# Mutating an antibody Fv against a DUF2695 domain-containing protein

The surface covered by this antibody Fv was rich in aspartate and glutamate, and comprised two helical stretches and the loops beside them. It belonged to a DUF2695 domain-containing protein from Cytophagales.

Target sequence: MSAKDEKQKRKALLNSFKQQQRDEKLAGLPLPLTELKALFDYLDEELSETDCDDTLLLTKQFLQKRNLPVTTVTEWLGDHGGYCDCEVLANVEEKFEDVL

Starting Fv: VH: EVQLVESGGGLVQPGGSLRLSCAASGFSISYRYVHWVRQAPGKGLEWVASIRGRRGRTSYADSVKGRFTISADTSKNTAYLQMNSLRAEDTAVYYCARDGVGPDIPPSAHKALAYWGQGTLVTVSS VL: DIQMTQSPSSLSASVGDRVTITCRASQSIRNKLAWYQQKPGKAPKLLIYSASNLYSGVPSRFSGSRSGTDFTLTISSLQPEDFATYYCQQGSNRPTFGQGTKVEIK

Structure prediction before any mutation:
Amino acid sequence: MSAKDEKQKRKALLNSFKQQQRDEKLAGLPLPLTELKALFDYLDEELSETDCDDTLLLTKQFLQKRNLPVTTVTEWLGDHGGYCDCEVLANVEEKFEDVL
Amino acid sequence: EVQLVESGGGLVQPGGSLRLSCAASGFSISYRYVHWVRQAPGKGLEWVASIRGRRGRTSYADSVKGRFTISADTSKNTAYLQMNSLRAEDTAVYYCARDGVGPDIPPSAHKALAYWGQGTLVTVSS
Amino acid sequence: DIQMTQSPSSLSASVGDRVTITCRASQSIRNKLAWYQQKPGKAPKLLIYSASNLYSGVPSRFSGSRSGTDFTLTISSLQPEDFATYYCQQGSNRPTFGQGTKVEIK
Repeated sequence: MSAKDEKQKRKALLNSFKQQQRDEKLAGLPLPLTELKALFDYLDEELSETDCDDTLLLTKQFLQKRNLPVTTVTEWLGDHGGYCDCEVLANVEEKFEDVL
Repeated sequence: EVQLVESGGGLVQPGGSLRLSCAASGFSISYRYVHWVRQAPGKGLEWVASIRGRRGRTSYADSVKGRFTISADTSKNTAYLQMNSLRAEDTAVYYCARDGVGPDIPPSAHKALAYWGQGTLVTVSS
Repeated sequence: DIQMTQSPSSLSASVGDRVTITCRASQSIRNKLAWYQQKPGKAPKLLIYSASNLYSGVPSRFSGSRSGTDFTLTISSLQPEDFATYYCQQGSNRPTFGQGTKVEIK
């Protein structure tokens, strides 16, 4: 195997690893990706008008209005650094940027 | 590795305009706030403006509102500060900084600024 | 805006001294307080986030604490490289900084 072939093989393995990570993130979502995107849009709009109260108040309102599993989603958000509405935007959206 | 590189500083007359750039690497400006923070000679730090590129959400300090415009070009991963109607009191080193403590560290305060550029000097003088 | 009142404005100290700098927020910011070190001609460097969390690579002689709206940065044994200006910054909403504390060689 030539040096060129070894370099191409290493690049392919890296790309496969990155794709596997993205697939695992998508499979672990507690709600549809479209709803997760909509949640982030909702929070961005609401927090431009209202300060975060250090809770998931706006998040819970969004989930309830759309009949999404509130406890499951909010626990998942907390596992990824989203303990309040502003942290959901600041931490969770960036952490999942590669699938958004 | 996260990096921020400011450019575009210089000497400008009062009433003039200048555009600063903040080229970001190691993260996407779509999903994090980028801030401009300035420091006048011998003075403290003053936050100026912020943007999150995904939705173009901006905020401004009262001292610059209506004169400065922050913007982002997500395809270039670069934020801009358009400074119009410049005044002598706008003379400062302008820093670009990113919110949060980093992608590798558990998040806690979303506007703690772990990453700073080296700054670009703006001098407003006749 | 949330006002951050930092004290003292300056202090003189010797290597090995224990140094304490305080900031008071004009309203509750919970734990959303950061401390920065800045040397002349350089960008600020993050020391402490969330009031008491030591940022990666920062020496353990730096510590932060909170009591209500009062926040303290402590340097347990001042070193030659610690002579700098220190700023607090609240991150509850739009960032605001204290006016700074210059730590000088006695």

All structures and binding changes were computed, and none was measured in the laboratory. Residues were numbered sequentially along each chain, without an antibody numbering scheme. Each mutant was made from, and compared with, the best design so far, called the template.

## Light-chain S92G

The S92G mutant was predicted to bind more strongly than the starting Fv. In CDR-L3, serine had made no stable target contact, and glycine only grazed target D51. The pose shifted, however: heavy-chain Y31 and R32 gained hydrogen bonds to target E97 and N91, respectively, while some packing was lost. Removing the side chain may have let the Fv settle differently. This mutant became the template.

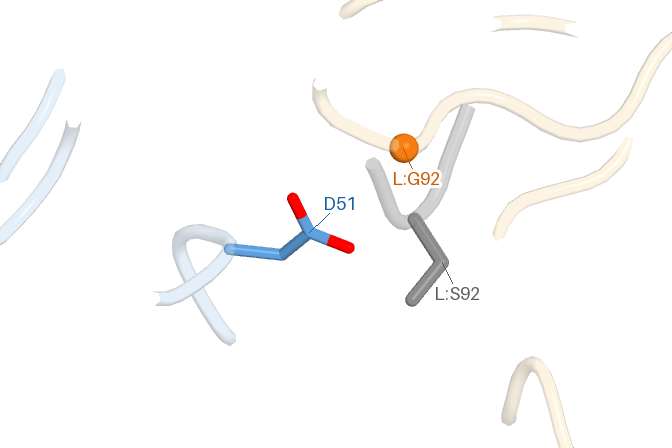
Light-chain S92G near target D51, with the old binder superposed on the new pose, the old side chain in gray, the new residue in orange and the target in blue. In every panel, a dashed line is a polar contact in that particular model; only those that persist from model to model count as bonds in the text.

## Heavy-chain Y31R

The model suggested that Y31R left affinity far lower than before. The CDR-H1 tyrosine had lain against target E93, E94 and E97 and hydrogen-bonded to E97. The mutant could not be placed reliably, so its contacts were unknown, and the template was kept.

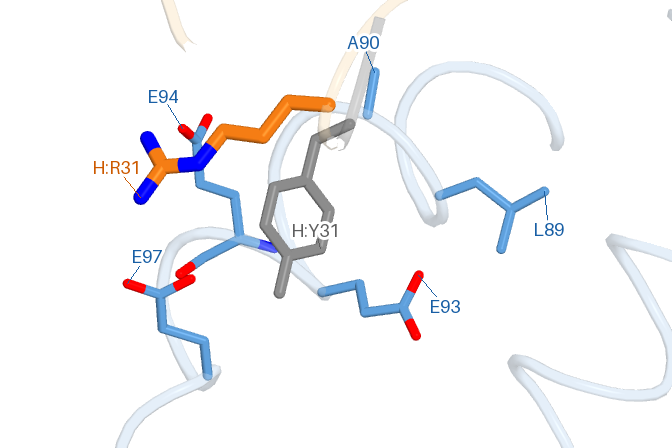
Heavy-chain Y31R, superposed on the template's pose, near target E93, E94 and E97.

## Light-chain K32R

Predicted affinity following K32R was roughly maintained. In CDR-L1, lysine had hydrogen-bonded to the backbone of target C52. Arginine preserved that bond and added packing and a salt bridge with target D51. The extra contacts brought no evident benefit, and lysine stayed.

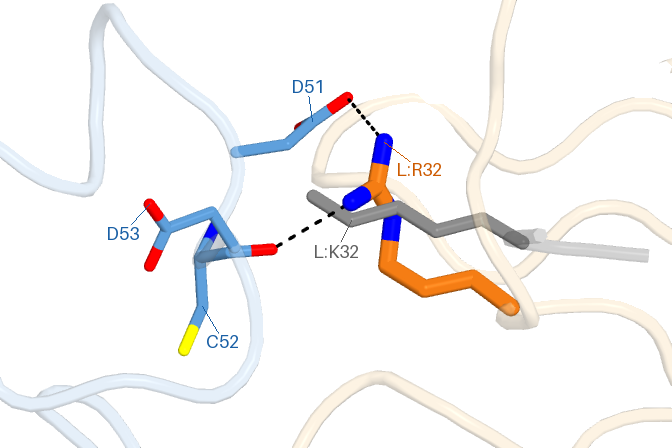
Light-chain K32R beside target D51, C52 and D53.

## Heavy-chain P103V

The P103V mutant was expected to bind about as strongly as the template. Proline and valine alike only brushed target N91 from CDR-H3, although light-chain K32 gained a salt bridge to target D54. One small nonpolar residue apparently served for the other, and proline was retained.

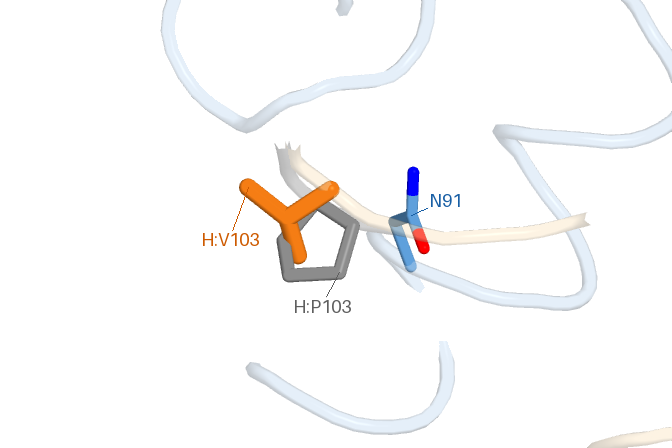
Heavy-chain P103V beside target N91.

## Heavy-chain R55Y

According to the model, R55Y lowered affinity. The CDR-H2 arginine had formed salt bridges with target D41 and E93, linking the two helical stretches. Tyrosine hydrogen-bonded to D41 and rested on D41 and D44, but no longer engaged E93. A neutral ring was probably a poor substitute for a charge shared between carboxylates, and the mutation was dropped.

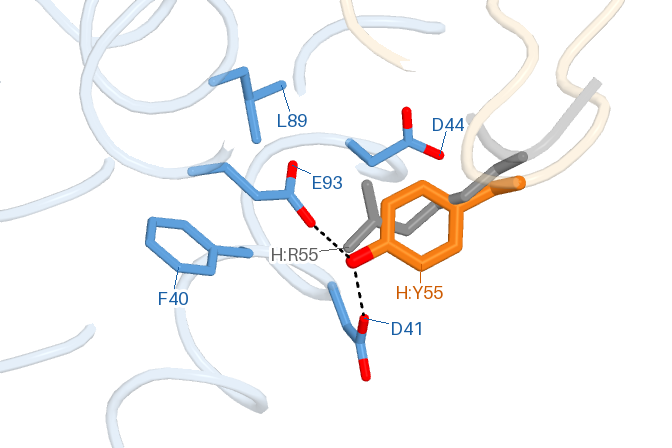
Heavy-chain R55Y among target F40, D41, D44 and E93.

## Heavy-chain R57H

Computed affinity decreased following R57H. Arginine, again in CDR-H2, had paired with target D44 and packed against S48. Histidine touched D44, E45 and S48 but formed no salt bridge. Being shorter and mostly uncharged at neutral pH, it presumably suited this acidic helix less well. The template was unchanged.

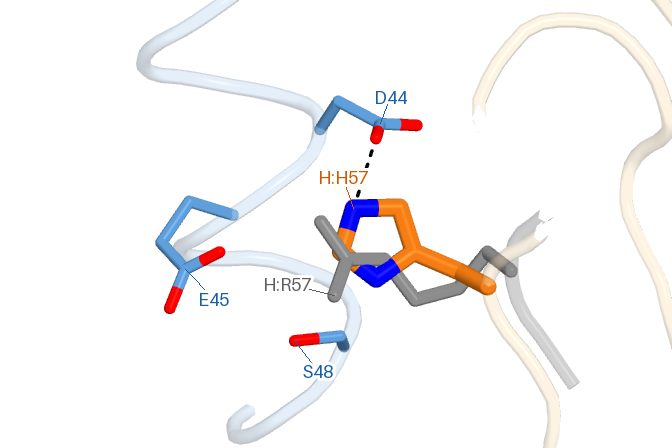
Heavy-chain R57H facing target D44, E45 and S48.

## Light-chain G92K

The G92K mutant was predicted to bind far less strongly and was discarded. Glycine had just reached target D51, a plausible partner for lysine, yet the mutant yielded no dependable pose. The long side chain may not have fitted.

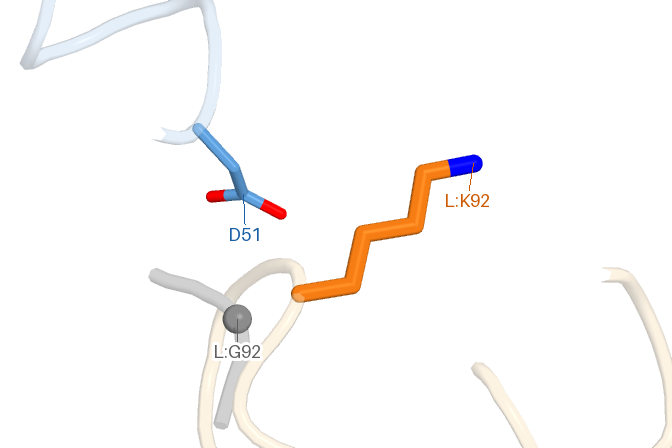
Light-chain G92K, superposed on the template's pose, near target D51.

## Light-chain G92N

The model indicated that G92N left affinity below the template's. Asparagine turned glycine's glancing contact with target D51 into a hydrogen bond, and light-chain K32 gained a salt bridge to D54. However, K32 lost its bond to the target C52 backbone, and light-chain N93 lost hydrogen bonds to target L47 and D51. The new bond seemingly came at its neighbours' expense, so glycine remained.

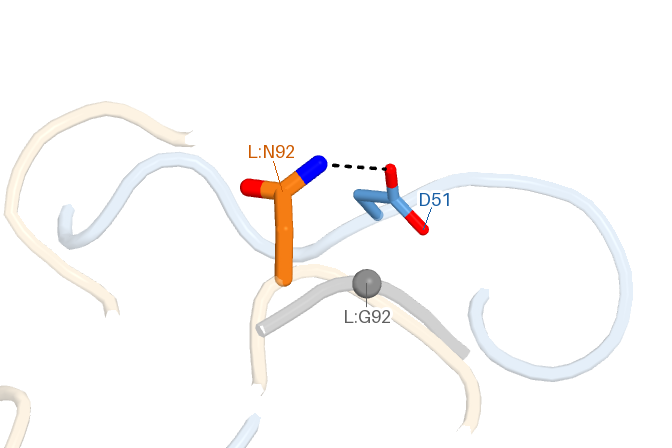
Light-chain G92N beside target D51.

## Heavy-chain G102N

Following G102N, predicted affinity increased. Glycine had grazed target N91, whereas asparagine made no lasting target contact. The adjacent heavy-chain P103, though, now packed against N91 and hydrogen-bonded through its backbone to target Y83. Heavy-chain R55 also gained packing on D41, while heavy-chain R52 lost a salt bridge to D44. Asparagine may have acted indirectly, by shaping CDR-H3. This mutant became the template.

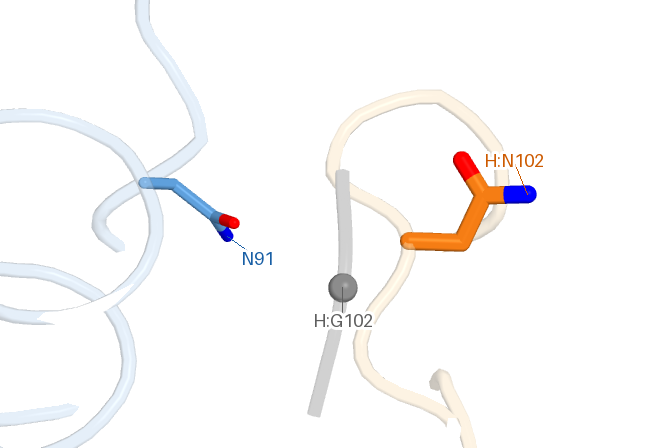
Heavy-chain G102N near target N91.

## Heavy-chain Y31R, revisited

On this template, the Y31R mutant was expected to bind far less strongly. Arginine touched target E97 and formed a salt bridge with it, but gave up tyrosine's packing on E93 and E94. Heavy-chain R32 also lost contacts with target A90 and N91. The broad ring apparently mattered more than a complementary charge, and it was kept.

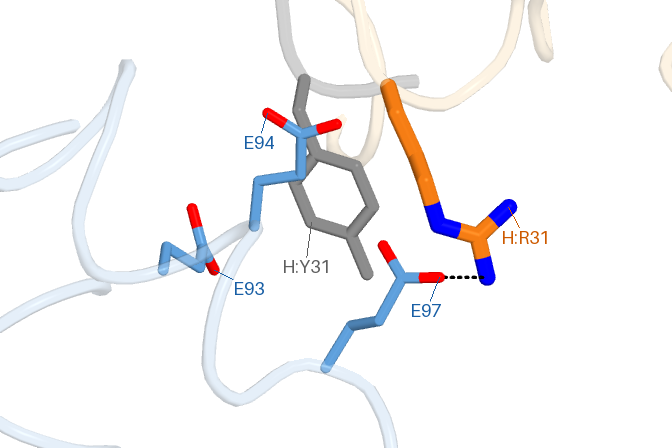
Heavy-chain Y31R against target E93, E94 and E97.

## Heavy-chain R57Y

The model suggested that R57Y reduced affinity greatly. Arginine had by now formed salt bridges with both target D44 and E45, whereas tyrosine merely lay against them and S48. Heavy-chain R52 and R55 picked up salt bridges to D44, evidently without compensating. As with histidine, the result pointed to a need for positive charge here, and arginine stayed.

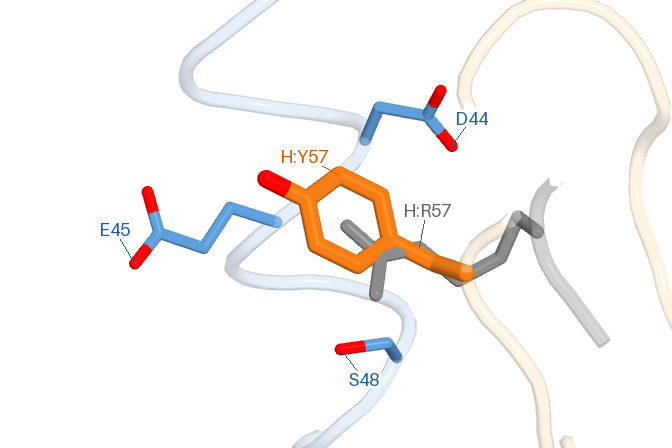
Heavy-chain R57Y facing target D44, E45 and S48.

## Heavy-chain R55Y, revisited

Modelled affinity fell sharply following R55Y. Tyrosine again hydrogen-bonded to target D41, but arginine's salt bridges to D41 and E93 and its packing on F40 disappeared. Among other rearrangements, heavy-chain Y31 and R52 lost hydrogen bonds to target E97 and the L89 backbone, respectively. The arginine, which was retained, may have helped to position these neighbours.

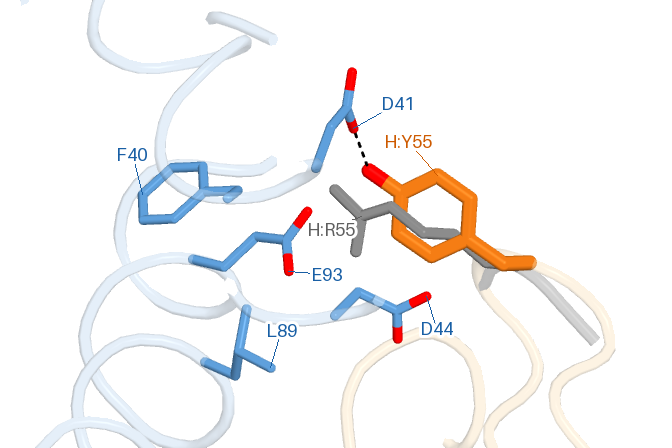
Heavy-chain R55Y among target F40, D41, D44, L89 and E93.

## Heavy-chain S108T

The S108T mutant was predicted to bind less strongly. The CDR-H3 serine had hydrogen-bonded to target E87, which threonine scarcely reached despite having a hydroxyl too. Heavy-chain H110 traded packing on E87 for D54, and heavy-chain P103 lost its bond to target Y83. The added methyl group may have disturbed the loop, and the mutation was set aside.

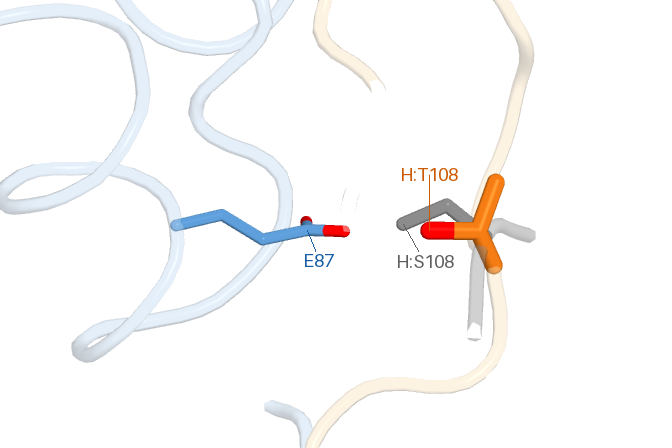
Heavy-chain S108T beside target E87.

## Light-chain K32N

In the model, K32N left affinity about where it was. Lysine's salt bridge to target D51 and hydrogen bond to the C52 backbone vanished, and asparagine made no persistent contact. Heavy-chain K111 took over bonding to that backbone, which may have cushioned the loss. The template was kept.

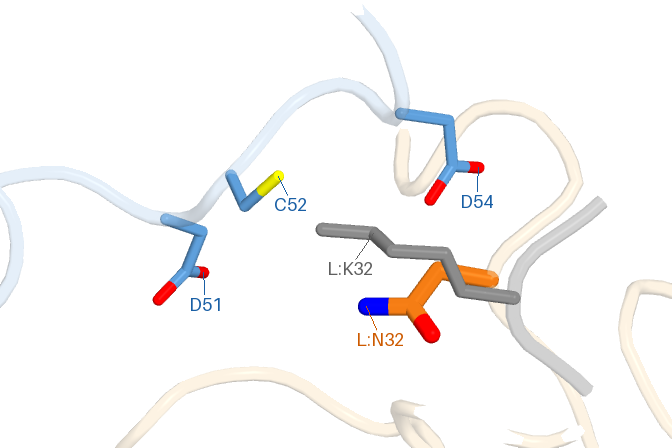
Light-chain K32N near target D51, C52 and D54.

## Heavy-chain P103S

Predicted affinity declined following P103S. Serine only skimmed target N91 and lacked proline's backbone bond to Y83, while light-chain K32 lost its salt bridge to D51. Since valine had been tolerated, albeit on an earlier template, the position may favor a nonpolar or conformationally restricted residue. Proline stayed.

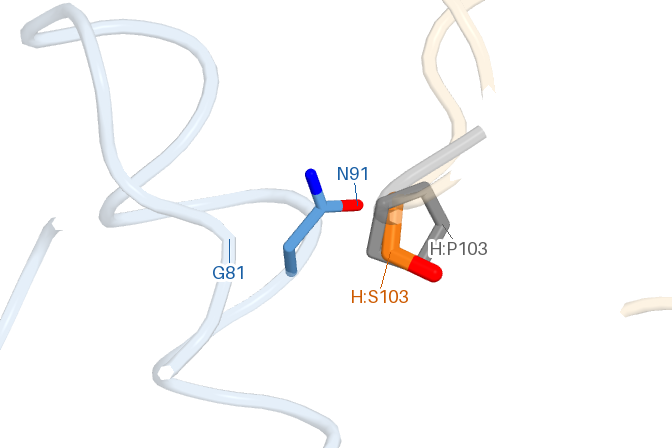
Heavy-chain P103S near target G81 and N91.

## Light-chain G92L

The G92L mutant was expected to bind far less strongly and was not pursued. Like glycine, leucine made only a marginal contact with target D51. Contacts changed across both chains, with losses including the bond from heavy-chain P103 to target Y83. Serine, lysine, asparagine and leucine had all fared worse than glycine, suggesting little room or a backbone shape that favored it.

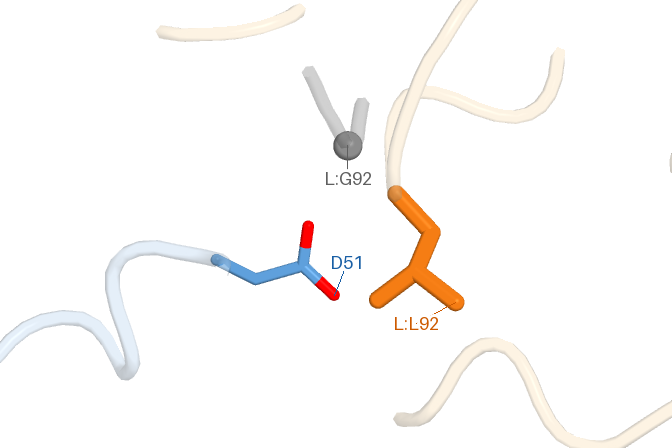
Light-chain G92L beside target D51.

## Heavy-chain R32K

The model suggested that R32K left affinity higher than before. In CDR-H1, lysine preserved arginine's salt bridge to target E94, along with its packing on A90 and hydrogen bond to the A90 backbone. The bond to N91 was lost, as was heavy-chain H110's packing on target C84, so the contacts did not explain the gain. The mutation was carried forward.

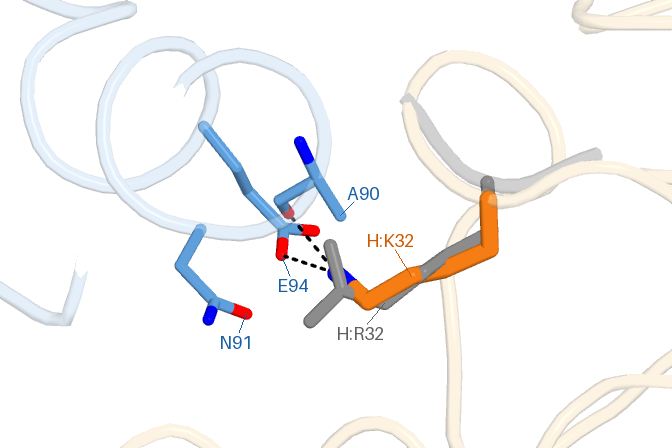
Heavy-chain R32K beside target A90, N91 and E94.

## The final design

The best design combined light-chain S92G with heavy-chain G102N and R32K. Its interface was modelled with confidence, and its predicted binding was far stronger than that of the starting Fv.

Final Fv: VH: EVQLVESGGGLVQPGGSLRLSCAASGFSISYKYVHWVRQAPGKGLEWVASIRGRRGRTSYADSVKGRFTISADTSKNTAYLQMNSLRAEDTAVYYCARDGVNPDIPPSAHKALAYWGQGTLVTVSS VL: DIQMTQSPSSLSASVGDRVTITCRASQSIRNKLAWYQQKPGKAPKLLIYSASNLYSGVPSRFSGSRSGTDFTLTISSLQPEDFATYYCQQGGNRPTFGQGTKVEIK

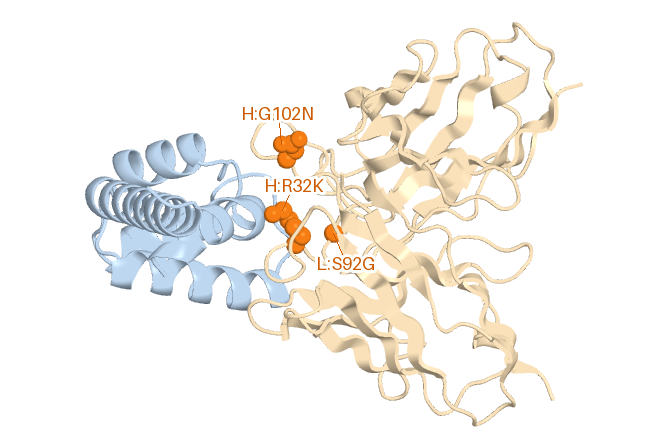
The final complex, with the target in pale blue, the binder in pale orange and the mutated side chains as orange spheres.

## What the target wanted from a binder

The predictions favored positive charge against the acidic helices: heavy-chain R55 between target D41 and E93, R57 at D44 and E45, and lysine at heavy-chain 32 facing E94. Heavy-chain R52 and R54 also paired with E93, although neither was mutated. At heavy-chain 31, tyrosine lying across target E93, E94 and E97 was much preferred to arginine.

In CDR-H3, the model favored asparagine at 102, proline over serine at 103, and serine at 108 bonded to target E87. In the light chain it favored glycine at 92, next to N93 and its hydrogen bonds to target L47, T50 and D51, whereas position 32 accepted lysine, arginine or asparagine.

The changes to avoid, by these predictions, were rings in place of heavy-chain R55 or R57, side chains at light-chain 92, and positive charge added at the cost of packing.